# Fitting a minibinder to a YbhB/YbcL family protein

The binder covers a largely nonpolar helical patch, bordered by polar and charged side chains, on a YbhB/YbcL family Raf kinase inhibitor-like protein from Actinomycetes. All structures here are models, and whether a change strengthens, weakens or maintains binding is decided by computation, not measurement.

Target: MQLTSQALTDGEAIPLEFAEPSSGGENTIPDLAWSGAPDGTKSYALTVYDPDAPTGSGFWHWVAFDIPTSVTDIEKGGALESPAREWENDYGYKGYGGAAPPAGRTHRYIHTVHALNVEKLEVPEGATQTQARFMLMAAQIDSASITPVSSQPEED

Starting binder, 64 residues: RLEIILKKFEEDPENLKEHIKEFRQYLIEAGDTDALDVFDEFIQEEPPNMREMIIMFLKQFLKR

The binder's third helix supplies D34, V38, F39, E41, F42 and E45 to the interface. Its fourth supplies M53, M56, F57 and Q60, with R64 just beyond. Together they lie over the target's helical stretch from T130 to A139 and the residues flanking it. Each round alters the working design, meaning the best so far, and is compared with it.

## The middle of the interface

What happens when the binder takes F42Q, P47W, I54K and Q60R together?

Predicted affinity falls sharply, and no reliable bound arrangement emerges. In the working design, binder F42 rests against target Q131 and F134, and Q60 hydrogen-bonds to target N117, while P47 and I54 only graze the surface. Polar side chains near F134 may be costly, but the effects cannot be separated.

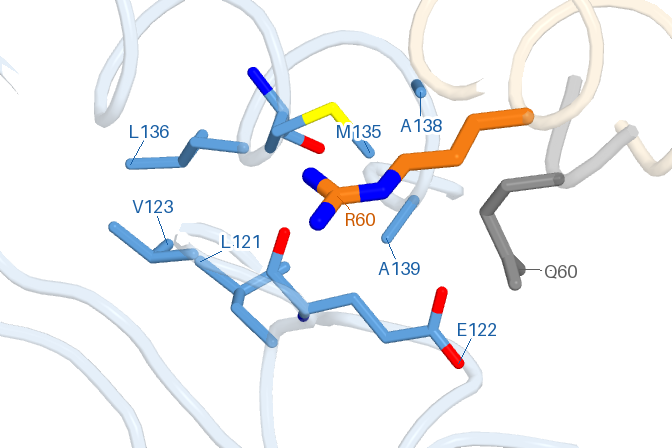
Q60R, with the variant laid onto the earlier pose, shows the old side chain in gray, the new in orange and target residues including E122, M135 and A138 in blue. These views use one predicted model apiece and draw its polar contacts as dashes; the text follows the consensus of the predictions, so the two can differ.

How does F57M fare alone?

It comes out far behind in the prediction. Binder F57, on the fourth helix, covers target F134, M137 and A138. Methionine keeps F134 but shifts toward Q131 and M135, and binder F42 loses its hold on F134. A flexible nonpolar chain apparently cannot stand in for the broad ring.

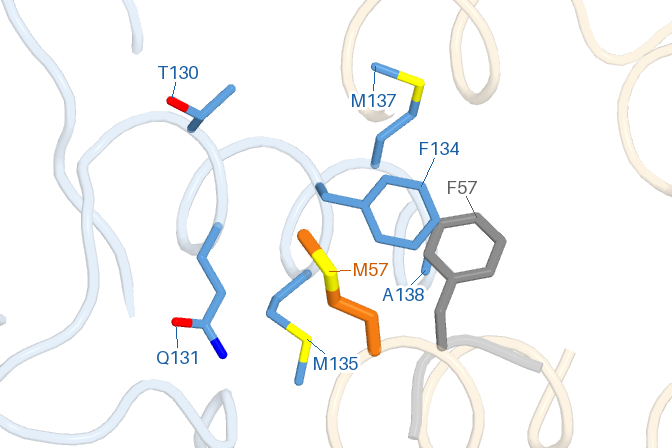
F57M is shown with target Q131, F134, M135, M137 and A138.

What about pairing E45Q with F57N?

The pair is predicted to be very harmful, and the binder cannot be placed with confidence. It removes the ring at 57 and the charge of binder E45, which hydrogen-bonds to target T128 and T130. Asparagine seems ill suited to a nonpolar site, though E45Q may also contribute.

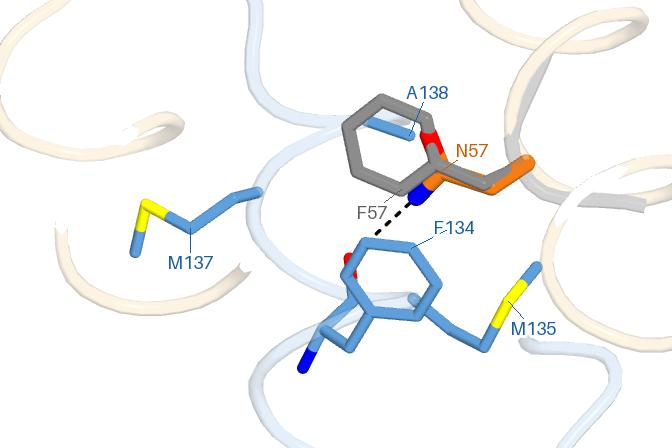
F57N is shown with target F134, M135, M137 and A138.

What do E41Q and M53F do?

The modelled interaction gets much weaker. Binder Q41 reaches target S57, but has only a hydrogen bond to R133 where glutamate had a salt bridge. Binder F53 keeps methionine's contacts with target Q131 and M135 and adds P124. The missing charge is a plausible cause, although neither substitution is tested alone.

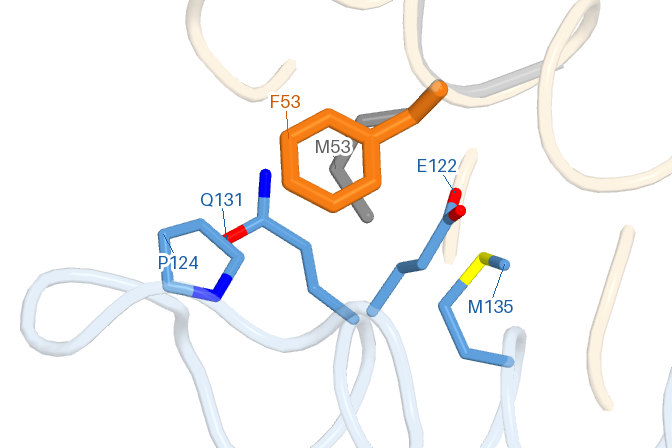
M53F is shown with target E122, P124, Q131 and M135.

And F57S?

Predicted affinity drops steeply. Serine touches target F134 without reaching M137 or A138, and binder D34, F42 and E45 also lose contacts. As with methionine, the changes spread, suggesting that the ring helps seat both helices.

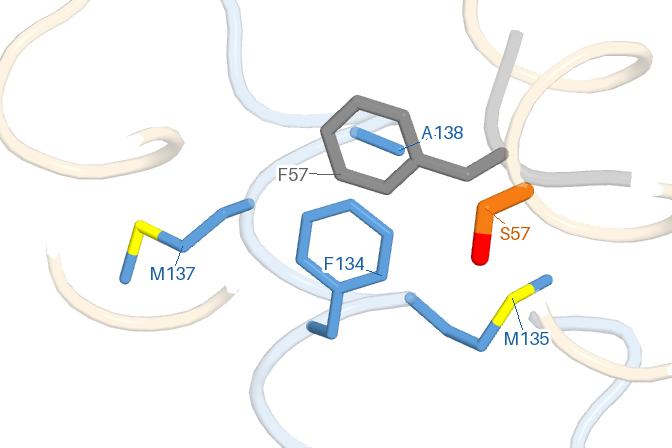
F57S is shown with target F134, M135, M137 and A138.

How does the binder respond to M53W?

The substitution is predicted to be harmless but no real help, so M53 stays. Tryptophan retains target Q131 and M135 and extends to P124 and A127, while binder E45 fits less closely against T128 and M56 leaves E122. There seems to be room for a ring, with gains and losses offsetting each other.

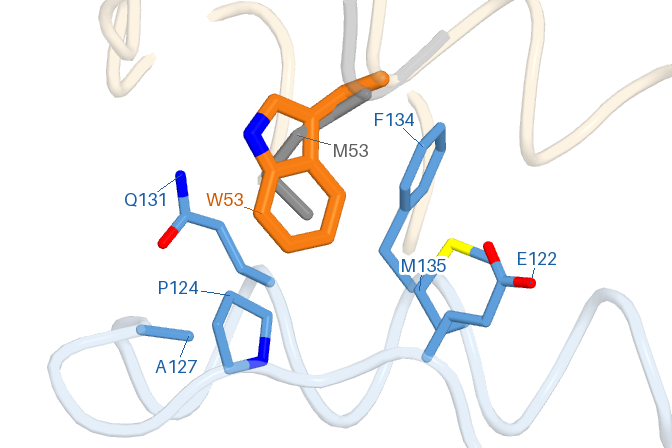
M53W is shown with target P124, A127, Q131 and M135.

## Around the target's F134, M137 and A138

What comes of F61Y, near the end of the fourth helix?

Predicted affinity rises, and Y61 enters the working design. Phenylalanine only brushes target M137 and A138, and tyrosine only A138, so the contacts do not explain the gain. A hydroxyl may simply suit this edge position.

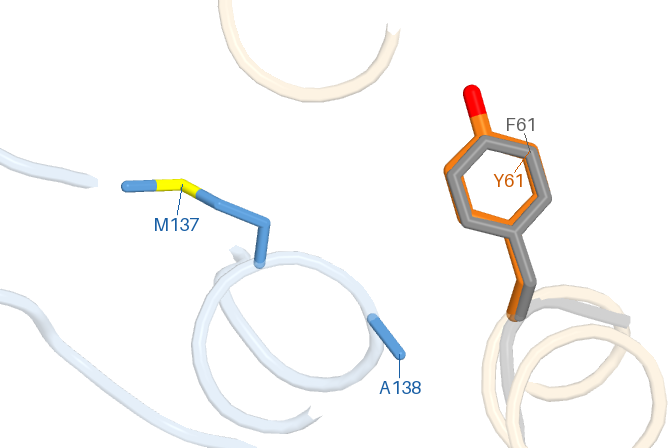
F61Y is shown with target M137 and A138.

What follows from V38A and F39L in the third helix?

The pair comes out ahead in the prediction, and both are carried forward. Binder A38 gives up valine's contact with target R133 but keeps F134 and M137, and L39 still meets F134. Elsewhere, binder I54 settles against F134 and M53 against P124, although E41 loses a hydrogen bond to T130. Smaller nonpolar side chains may let the helices sit more snugly, but neither earns the credit alone.

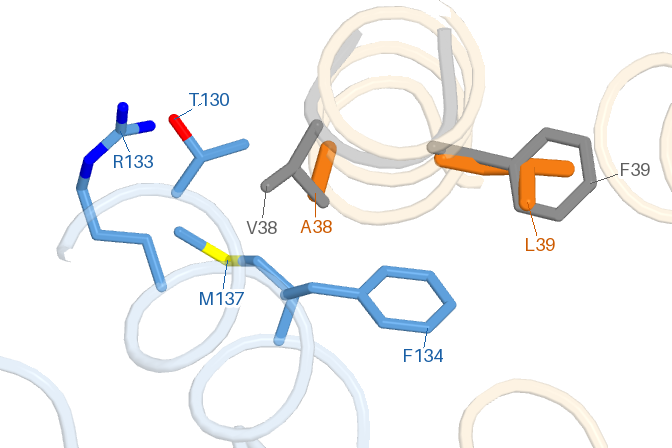
V38A and F39L are shown with target T130, R133, F134 and M137.

## The polar rim and the outer helices

How do A38S, Q60E, Y61F and R64Q work together?

Modelled binding is far weaker. Binder S38 loses target F134, E60 loses the hydrogen bond to N117, and F61 undoes the earlier substitution. Binder Q64 still bonds to the target backbone, at A138 and Q140 instead of M137 and Q140. Several losses could be adding up.

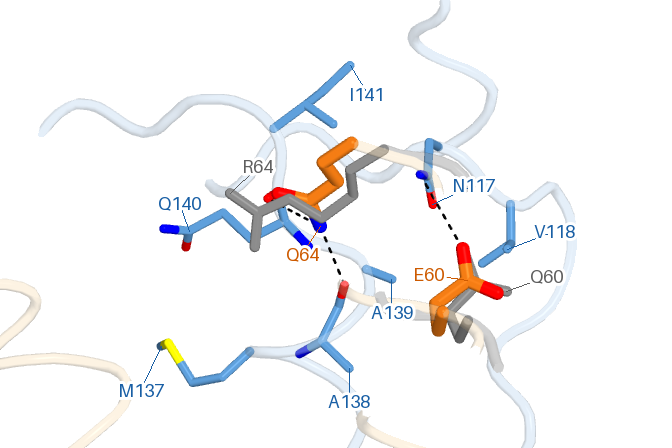
R64Q and Q60E are shown with target N117, M137, A138, Q140 and I141.

Does E29D, in the second helix, matter?

Predicted affinity holds about level, and E29 stays. Neither acid makes lasting contact with the target, which probably explains why shortening it does so little.

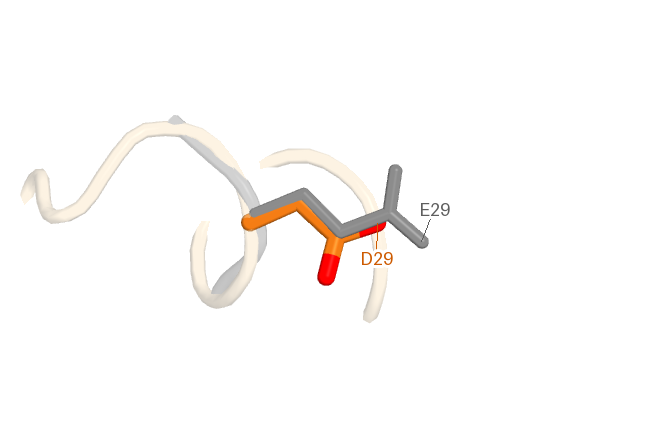
E29D is shown with no target residue close enough to draw.

What is the effect of D34Q, E41K, Q60H and K63H?

The set falls far behind in the prediction. Binder Q34 keeps aspartate's contacts with target M137 and Q140, and position 63 remains marginal. Binder K41 forfeits the salt bridge to target R133, while H60 trades N117, A138 and A139 for E122. Those two look the likeliest causes, particularly as lysine shares arginine's positive charge.

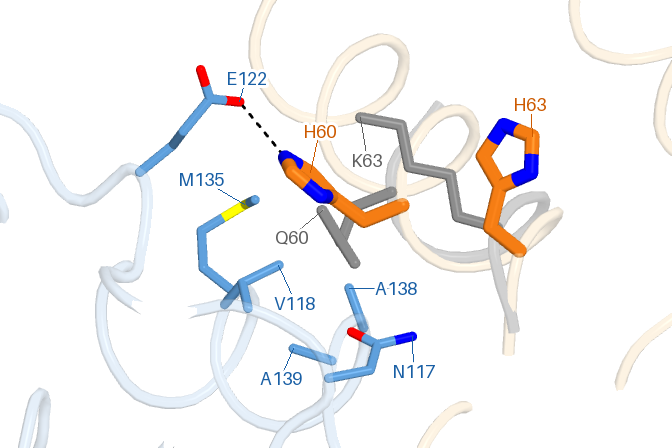
Q60H and K63H are shown with target N117, E122, A138 and A139.

## Along the contact helices

Where do M56Q and Y61L leave the design?

They leave it with much lower predicted affinity. Binder M56 lies against target E122, P124 and M135, whereas glutamine only skims E122 and M135. Leucine also slips from A138, which Y61 contacts in the current working design. Both substitutions appear to thin the nonpolar contact.

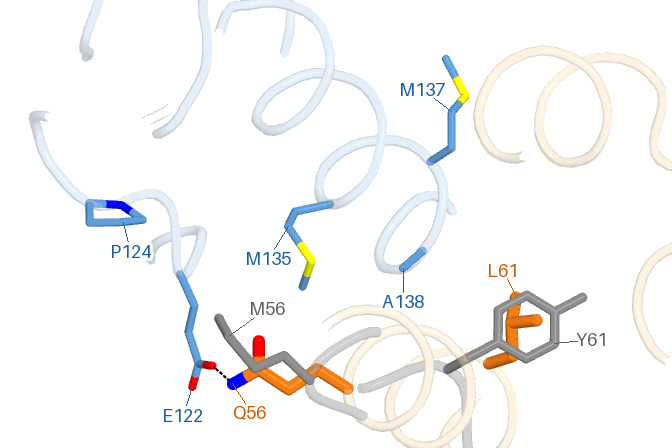
M56Q and Y61L are shown with target E122, P124, M135 and A138.

What about A35S, I54L, Q60Y and Y61N?

This combination is predicted to be very harmful and gives no dependable model of the complex. It alters binder residues that lie beside target M137, touch F134, bond to N117 and meet A138, respectively. With no new contacts to inspect, the cause stays open.

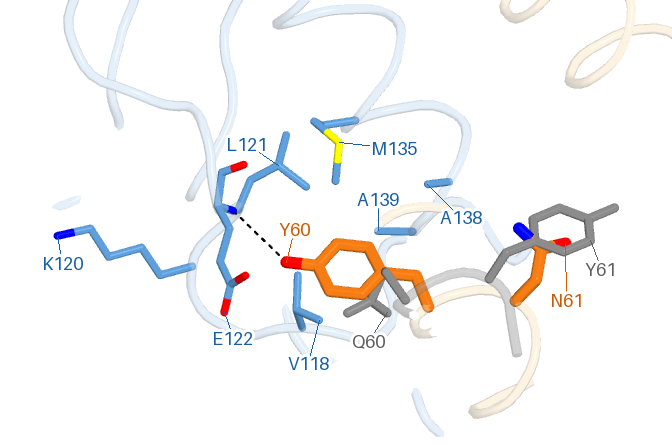
Q60Y and Y61N are shown with target E122, M135, A138 and A139.

How do A35K and Q60E turn out?

The modelled interaction weakens greatly. Unlike alanine, binder K35 hydrogen-bonds to the target backbone at M137 and Q140, but binder A38 and L39 leave F134 and the salt bridge to R133 breaks. Binder E60 loses N117 and approaches the like-charged target E122. Repulsion and a displaced third helix could both outweigh the new bonds.

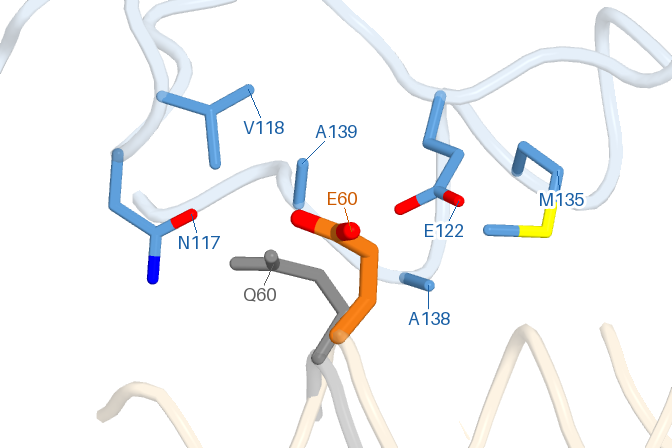
Q60E is shown with target N117, E122, M135 and A138.

## The second helix and the binding face

What does E18A change?

It changes little in the prediction and is not kept. Neither glutamate nor alanine at this second-helix position engages the target steadily, so the charge seems dispensable.

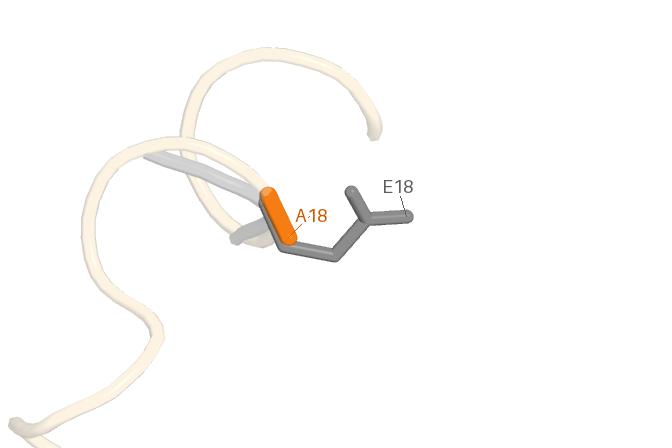
E18A is shown with no target residue within drawing range.

What happens with I54V and Y61Q?

Predicted affinity falls a long way. Binder V54 still touches target F134, but Q61 only grazes M137 and A138. Binder E45 also loses its hydrogen bond to T128, and R64 its bond to the M137 backbone. Trimming these side chains may unsettle the fit at both ends.

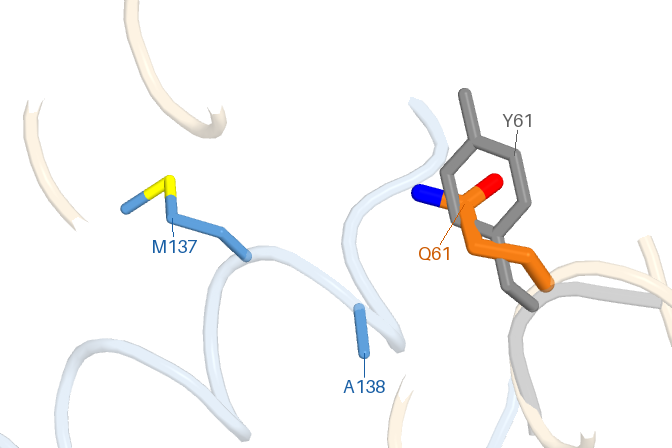
Y61Q is shown with target M137 and A138.

And E11D, F23L, Y26W and E41D?

The modelled interaction gets stronger, and all four join the working design. Binder D41 keeps the salt bridge to target R133 and adds a hydrogen bond to S57, although binder F57 eases away from M137 and Y61 from A138. The shorter acid offers the most visible explanation. The other substitutions, in the first two helices, make no steady target contact but could act through the fold.

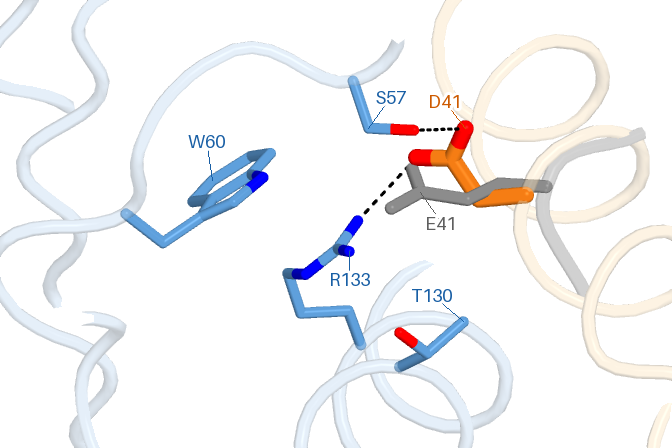
E41D is shown with target S57, W60, T130 and R133.

What does A35M do?

It is predicted to be very harmful, leaving the binder without a convincing placement. Binder A35 sits just at the edge of target M137, and a long side chain there may crowd the third helix off the surface.

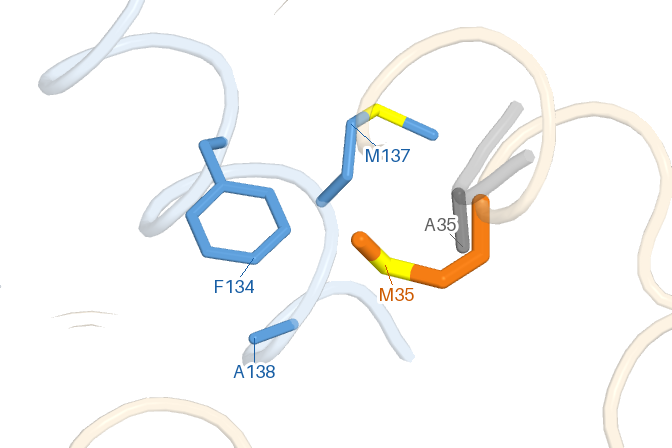
A35M is shown with target F134, M137 and A138.

## The resulting interface

The best design overall comes from round 17 and carries E11D, F23L, Y26W, V38A, F39L, E41D and F61Y. It is far ahead of the start in the prediction, with a confidently modelled interface.

Final binder: RLEIILKKFEDDPENLKEHIKELRQWLIEAGDTDALDALDDFIQEEPPNMREMIIMFLKQYLKR

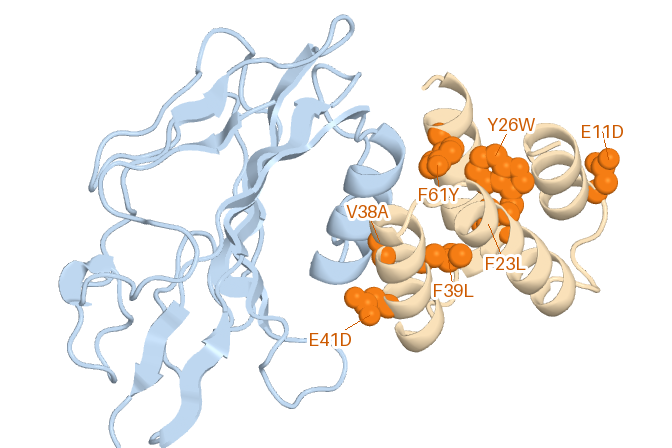
The final complex has the target in pale blue, the binder in pale orange and the side chains that differ from the start as orange spheres.

The predictions favor a nonpolar cover over the target's F134, formed by binder A38, L39, F42, I54 and F57, with the aromatic ring at 57 best supported by single substitutions. Binder M53 and M56 extend this cover over target P124 and M135, and 53 also tolerates tryptophan. Tyrosine is preferred at 61, for reasons the contacts leave unclear.

Around the rim, the favored design has an acid at 41 for target R133, E45 for T128 and T130, Q60 for N117, D34 for Q140, and R64 for the backbone of M137 and Q140. Evidence for these comes from modelled contacts and combined substitutions, so it is less certain. The predictions argue against losing the ring at 57 or enlarging A35, and more tentatively against removing the negative charge at 41, replacing Q60 or putting polar side chains into the nonpolar cover.